# Tuning a helical minibinder against MarR

The starting design is a 92-residue minibinder that lays its first two helices against a largely helical surface of MarR, a bacterial regulatory protein.

Target sequence: MNQRKVIRCLRGLNCMVRRYTHSFAGRREVERLTGNNGWIIGYLADNDGIDIYQKTIEEHFMIARSTTSRILSSLEADGFIIRRSVDSDARLKKIELTDKSRAIREMMYMDIDSLERALLEGFSGRETYELVGYLDRMMENITRAHEQMQI

Starting binder sequence: GDDDDEREERLANLLRDILYALKAAFVELTMLERKAEDEDDRREFRKYTDLAAKRILALMDALRTNEGQEERIEEGEELAGEVAEVIEEALS

The predicted pose of the binder on its target:
């Protein structure tokens, strides 16, 4: 069998899946709900555990102070963020996500089961079972090959 | 064996249906909250939006861990019914 063909299929499939998930209708709803400011929610979630301030956002995204302030005020009024003073400096307000924002972030990602159903439309249970087995074998082969390179 | 697998699949599918309904309600309630001119209405929509968010997160956790699914399904169905009434009244 042409080995190049299998690798090209896997790469092509990954590319198509990525494009499909980026056009997912849930992402459009998130942008409608957040006034196109879902990117801030994503940034805050990706940096959970780090104190993020308005100035952090201004500098990271290179956005004017007045624009950043307007966006954060809108998100706070809609219940997507909370701004809390820090003990060491009452003028510093760290920005925190609410459960509302965490739920929105979950909506930004297509759930795995919806993607599975789209990928496997027309597959029998037997075909699906066999396909997973083939993929597992490929992963085992690559793992073993990688271990041998590290001797 | 097979009977347990079929039961687990039925529970997971029911949980996903409830999750879908709550996600749709969450979107509608968030828009109603934003559009509300009456403070009492806005407060009620925000209350249900917050409850829906908590239930969505709990249902997703139950799917990931495969634990507590029956309890989360019952809780989700109850809230979905309450929210449906709130939305229907708001649109009447």
């Amino acid at each position: 069998m042409n080995q190049r063909k299998v690798i090209r299929c896997l790469r092509g499939l990954n590319c198509m899946v990525r494009r499909y998930t980026h056009s997912f209708a849930g992402r459009r709803e998130v942008e409608r709900l957040t006034g196109n400011n879902g990117w801030i929610i994503g940034y805050l979630a990706d940096n959970d555990g780090i104190d993020i301030y308005q100035k952090t956002i201004e500098e990271h995204f290179m956005i004017a102070r007045s624009t950043t302030s307007r966006i954060l005020s809108s998100l706070e009024a809609d219940g997507f963020i909370i701004r809390r003073s820090v003990d060491s400096d009452a003028r510093l307000k760290k920005i925190e996500l609410t459960d509302k924002s965490r739920a929105i972030r979950e909506m930004m990602y297509m759930d795995i089961d919806s993607l599975e159903r789209a990928l496997l439309e027309g597959f029998s249970g037997r075909e699906t079972y066999e396909l997973v087995g083939y993929l597992d074998r490929m992963m085992e082969n690559i793992t073993r090959a990688h271990e041998q390179m590290q001797i | 064996g097979d009977d347990d697998d079929e039961r687990e699949e039925r529970l997971a599918n029911l949980l996903r249906d409830i999750l879908y309904a709550l996600k749709a309600a969450f979107v509608e309630l968030t828009m109603l909250e934003r559009k509300a001119e009456d403070e009492d209405d806005r407060r009620e929509f925000r209350k249900y939006t917050d409850l829906a968010a908590k239930r969505i997160l709990a249902l997703m956790d139950a799917l990931r861990t495969n634990e507590g699914q029956e309890e989360r399904i019952e809780e989700g169905e109850e809230l979905a019914g309450e929210v449906a009434e709130v939305i229907e009244e708001a649109l009447s």

On binder helix 1, F26 sits against target K100, I104 and M107, while V27, T30 and M31 gather around target L33. Helix 2 runs along the target from D99 to E106, with salt bridges around the hydrophobic contacts. All structures and binding effects described here are computed, not measured. Each mutant is built on, and compared with, the best design so far, called the reference.

## I56V

Binder I56, on helix 2, has no consistent contact with the target. Shortening it to valine leaves the modelled interaction about the same, and the reference stays. V56 rests against target A103 and M107, and binder R16, Y20 and K23 pick up contacts, but these bring no net predicted benefit.

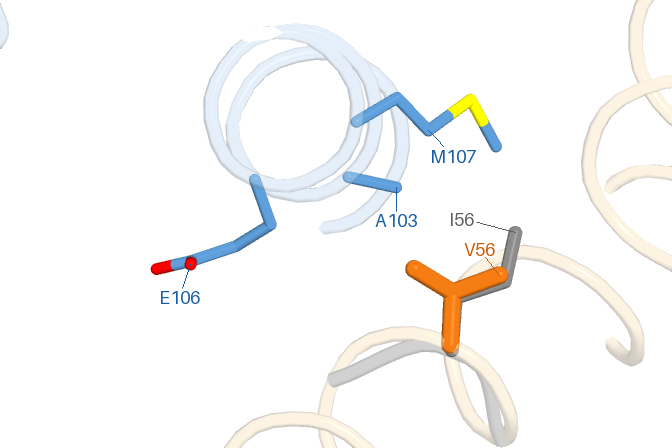
I56V beside target A103, E106 and M107, with the old side chain gray, the new one orange and target residues blue. The close-ups each come from a single predicted structure, whose polar contacts are dashed; some don't hold up in repeat predictions, and the text doesn't count them.

## R34H

Binder R34, on helix 1, hydrogen-bonds to the backbone of target R32 and L33, leans on L33 and forms a salt bridge with D78. With histidine here, the design is about as likely to bind, by the model, so arginine stays. H34 only grazes D78, and binder V27 loses target L33. New contacts elsewhere, including binder K23 pairing with target D111, may compensate.

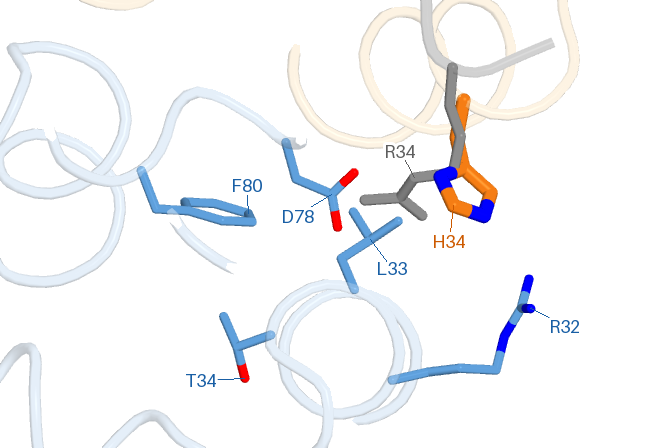
R34H with target R32, L33, T34, D78 and F80.

## R46M

From helix 2, binder R46 donates a hydrogen bond to the backbone of target A77. Methionine makes no real difference to the modelled interaction and is not kept. M46 finds no lasting partner, which suggests that this peripheral bond contributes little.

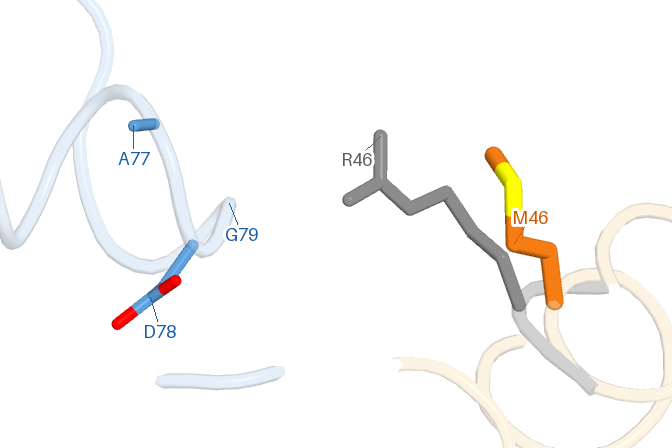
R46M near target A77, D78 and G79.

## L57F

Binder L57, on helix 2, nestles against target D99, R102 and A103. By the model, the phenylalanine mutant is far less likely to bind, and it is dropped. No reliable pose emerges, so the cause is an inference: the ring is probably too bulky for the space between the helices.

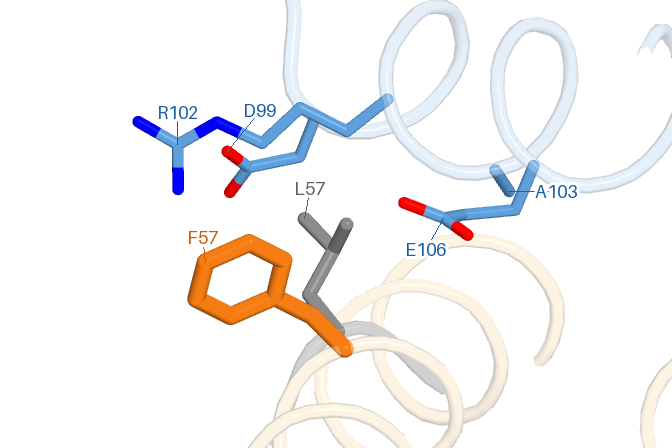
L57F with target D99, R102, A103 and E106.

## L57I

The same leucine, lying against target D99, R102 and A103, now becomes isoleucine. The modelled interaction gets stronger, and this mutant becomes the reference. I57 keeps D99 and R102, while A103 now meets binder F26. Isoleucine has leucine's volume but branches nearer the backbone, which may let the helices settle together more snugly.

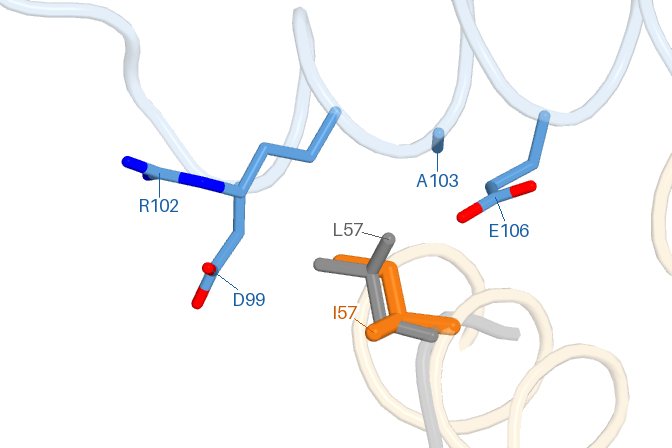
L57I with target D99, R102, A103 and E106.

## R16L

Binder R16, on helix 1, lies close to target R117, another positive charge. Substituting leucine weakens the modelled interaction, so arginine is retained. L16 hardly reaches R117. Any relief of repulsion seems to be outweighed by the loss of a long side chain.

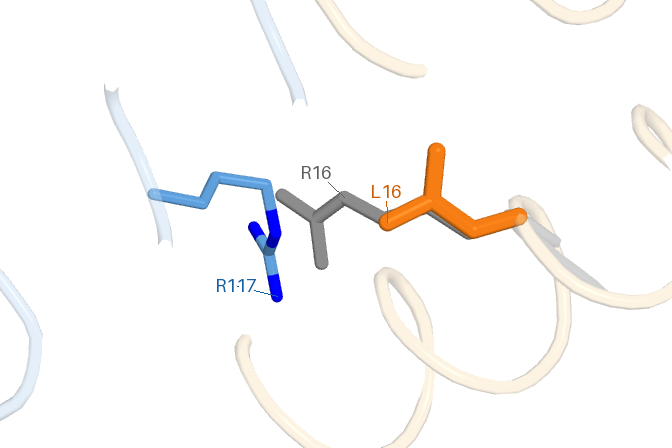
R16L beside target R117, with the old binder superposed on the new pose.

## R64D

In the reference, binder R64 on helix 2 forms a salt bridge with target E106. Aspartate makes the design much less likely to bind, by the model, and is rejected. The complex cannot be placed with confidence, plausibly because the mutation both breaks the bridge and sets one acid near another.

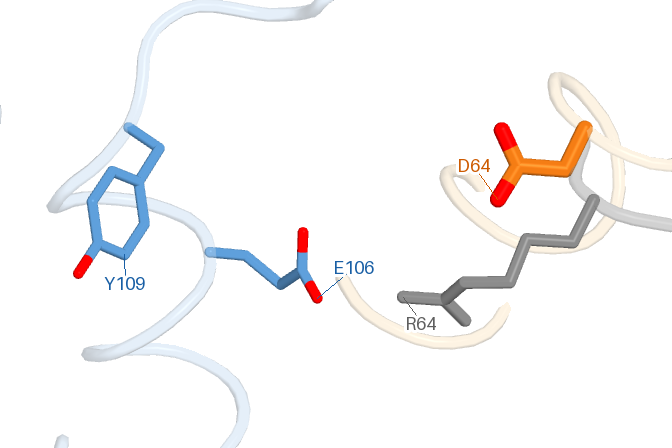
R64D with target E106 and Y109.

## K54F

Binder K54, also on helix 2, pairs with target D99. The modelled interaction gets weaker with phenylalanine, and the lysine stays. F54 only brushes D99, and an aromatic ring is probably a poor partner for that carboxylate. Binder R16 gains a salt bridge to target D113 and binder Y20 a hydrogen bond to the M110 backbone, apparently without covering the loss.

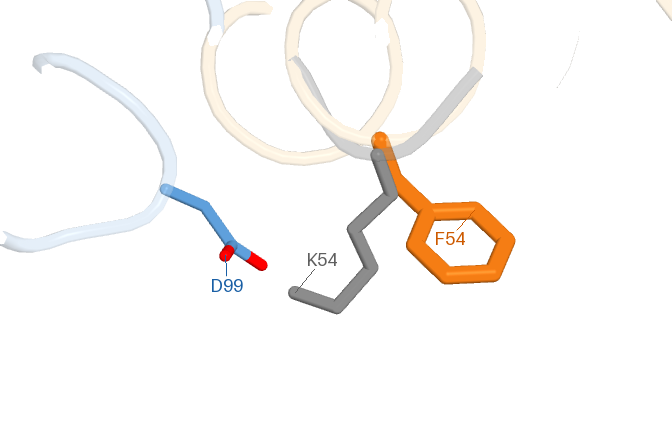
K54F beside target D99.

## R64I

Binder R64, the partner of target E106, is next replaced by isoleucine. Here the modelled interaction becomes far weaker, and the reference is unchanged. Again there is no dependable pose. Since a neutral residue also fares badly, repulsion alone is unlikely to explain R64D; the salt bridge itself appears to matter.

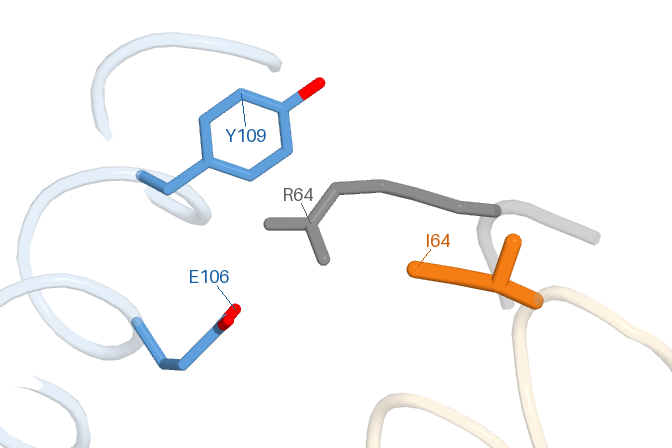
R64I with target E106 and Y109.

## R34Q

In the current reference, binder R34 touches target L33, hydrogen-bonds to its backbone and pairs with D78. The glutamine mutant is more likely to bind, by the model, and takes over as the reference, carrying L57I with it. Q34 preserves the backbone bond and lies against D78, while binder R16 gains a salt bridge to target D113. A neutral, flexible hydrogen-bond donor may fit this edge better than arginine, whose charge seems dispensable.

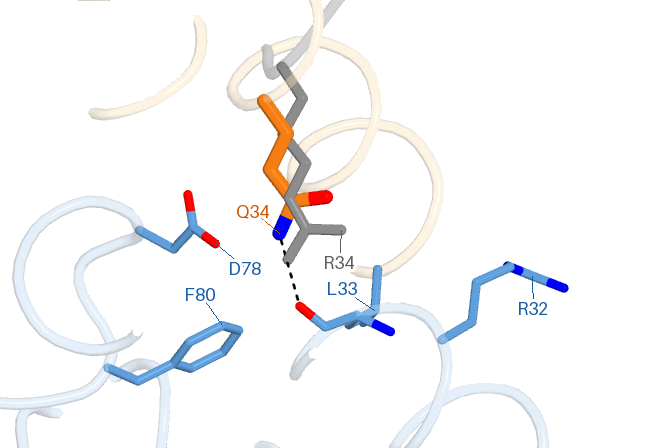
R34Q with target R32, L33, D78 and F80.

## Y20N

Binder Y20, on helix 1, rests on target M110. Changing it to asparagine gives a weaker modelled interaction, so tyrosine remains. N20 has no persistent contact, and binder R16 loses both D113 and R117 on the target. The ring probably covers the methionine and steadies this end of the helix.

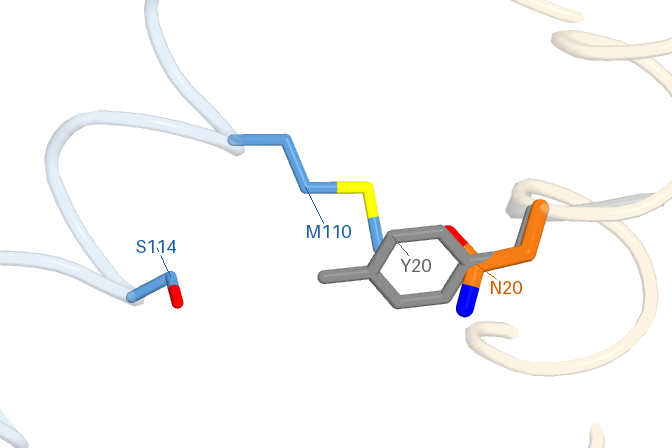
Y20N near target M110 and S114.

## Q34H

Binder Q34 bonds to the backbone of target L33 and touches D78. By the model, histidine leaves the design less likely to bind, and glutamine is kept. H34 makes no stable contact, although binder K23 gains bonds to the target A25 backbone and D111. The stiffer ring probably cannot reproduce glutamine's hydrogen bond. This fits the earlier result: histidine only matched arginine, which glutamine has since surpassed.

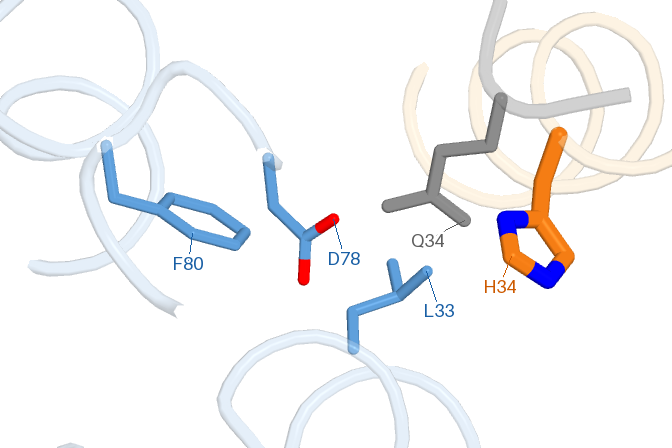
Q34H with target L33, D78 and F80.

## R16W

Binder R16 now pairs with target D113 and lies along R117 despite their shared charge. With tryptophan the modelled interaction is essentially unchanged, and the reference holds. W16 spreads over target M110, D113 and R117. Its broad ring seems to make up in packing what it gives away in charge pairing, something the smaller leucine may be unable to do.

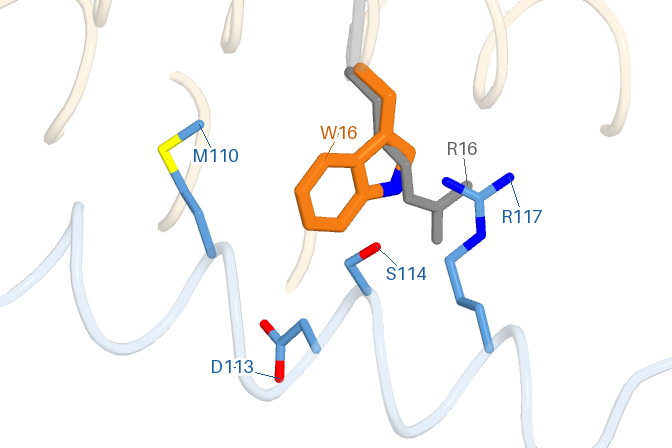
R16W with target M110, D113, S114 and R117.

## R16E

Glutamate is the next replacement for binder R16, the neighbour of target D113 and R117. This mutant is far less likely to bind, by the model, and is discarded. E16 engages neither residue, and binder L19, Y20 and K23 all lose target M110. An acid might have paired with R117, but its shorter reach and repulsion from D113 may instead loosen this stretch of helix.

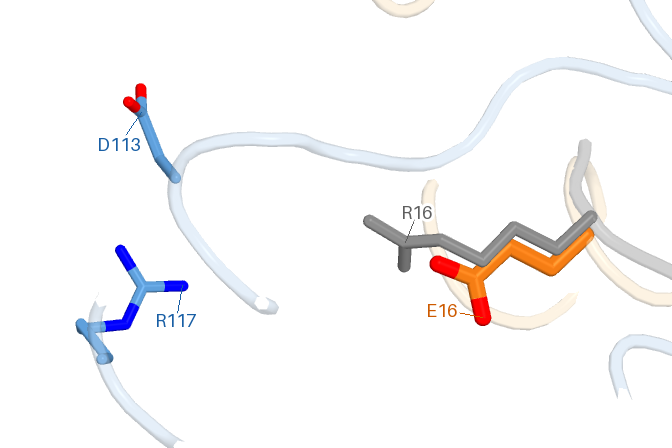
R16E with target D113 and R117.

## K23R

Binder K23, on helix 1, lies across target M107 and M110. Arginine strengthens the modelled interaction, and the new reference carries K23R along with L57I and R34Q. R23 keeps both methionine contacts and adds salt bridges to target E29 and D111. The likely advantage is its longer reach and broad guanidinium group, which can span acids on separate target helices.

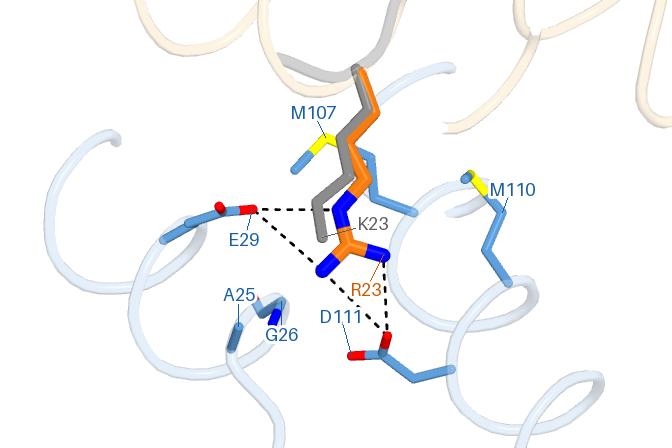
K23R with target A25, G26, E29, M107, M110 and D111.

## I56V on the updated reference

Binder I56 now just skims target A103 and E106. With valine, the modelled interaction gets weaker, so isoleucine stays. V56 skims the same residues, and the contacts do not explain the loss. A mutation that was neutral in the starting design need not stay neutral as the design changes.

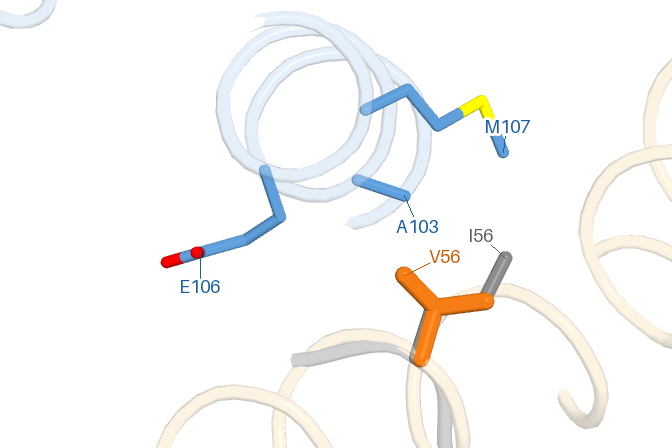
I56V with target A103, E106 and M107.

## L91R

Binder L91, on helix 3, makes no regular contact with the target. The arginine mutant is about as likely to bind, by the model, and is not adopted. R91 likewise stays clear of the target, which probably explains the indifference.

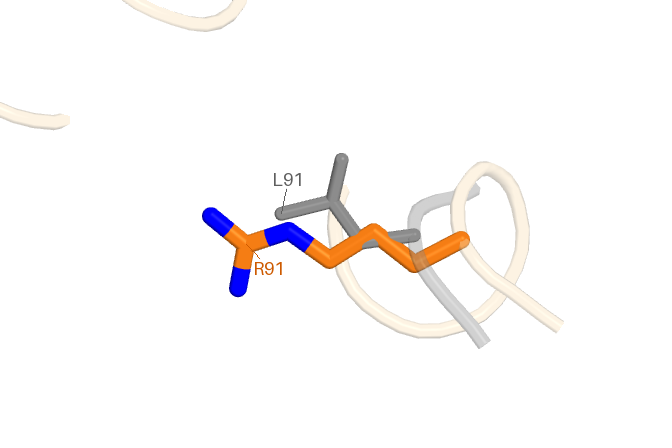
L91R, with no target residue close enough to draw.

## What MarR wants from a binder

The best design combines K23R, R34Q and L57I. Its modelled interaction is far stronger than that of the starting design, and its interface is predicted with confidence.

Final binder sequence: GDDDDEREERLANLLRDILYALRAAFVELTMLEQKAEDEDDRREFRKYTDLAAKRIIALMDALRTNEGQEERIEEGEELAGEVAEVIEEALS

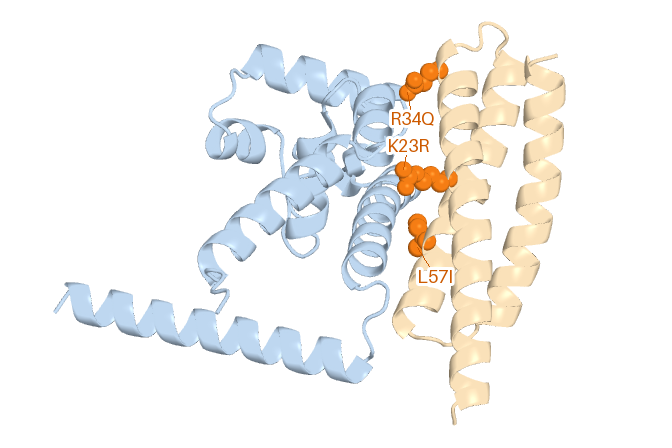
The final complex, with the target pale blue, the binder pale orange and side chains that differ from the start as orange spheres.

The predictions favor hydrophobic contact along the target helix running from K100 to M110, supplied by binder L19, Y20, F26 and M60, with V27, T30 and M31 around target L33. Of these, only Y20 is probed by mutation, and its ring is preferred to a small polar group. At binder position 57, the model favors compact isoleucine over leucine and strongly disfavors phenylalanine.

Around that core, the predictions favor long, positive side chains facing the target's acids: binder R23 for E29 and D111, K54 for D99, and R64 for E106. Position 16 suits a large residue, arginine or tryptophan, reaching target D113 and R117. Position 34 does best with glutamine bonded to the target L33 backbone, while positions 46 and 91 tolerate the substitutions tried.

By the model, the main things to avoid are acids at binder positions 16 and 64, hydrophobic replacements for K54 or R64, and extra bulk at 57. Smaller penalties are predicted for leucine at 16 and, in the final design, valine at 56.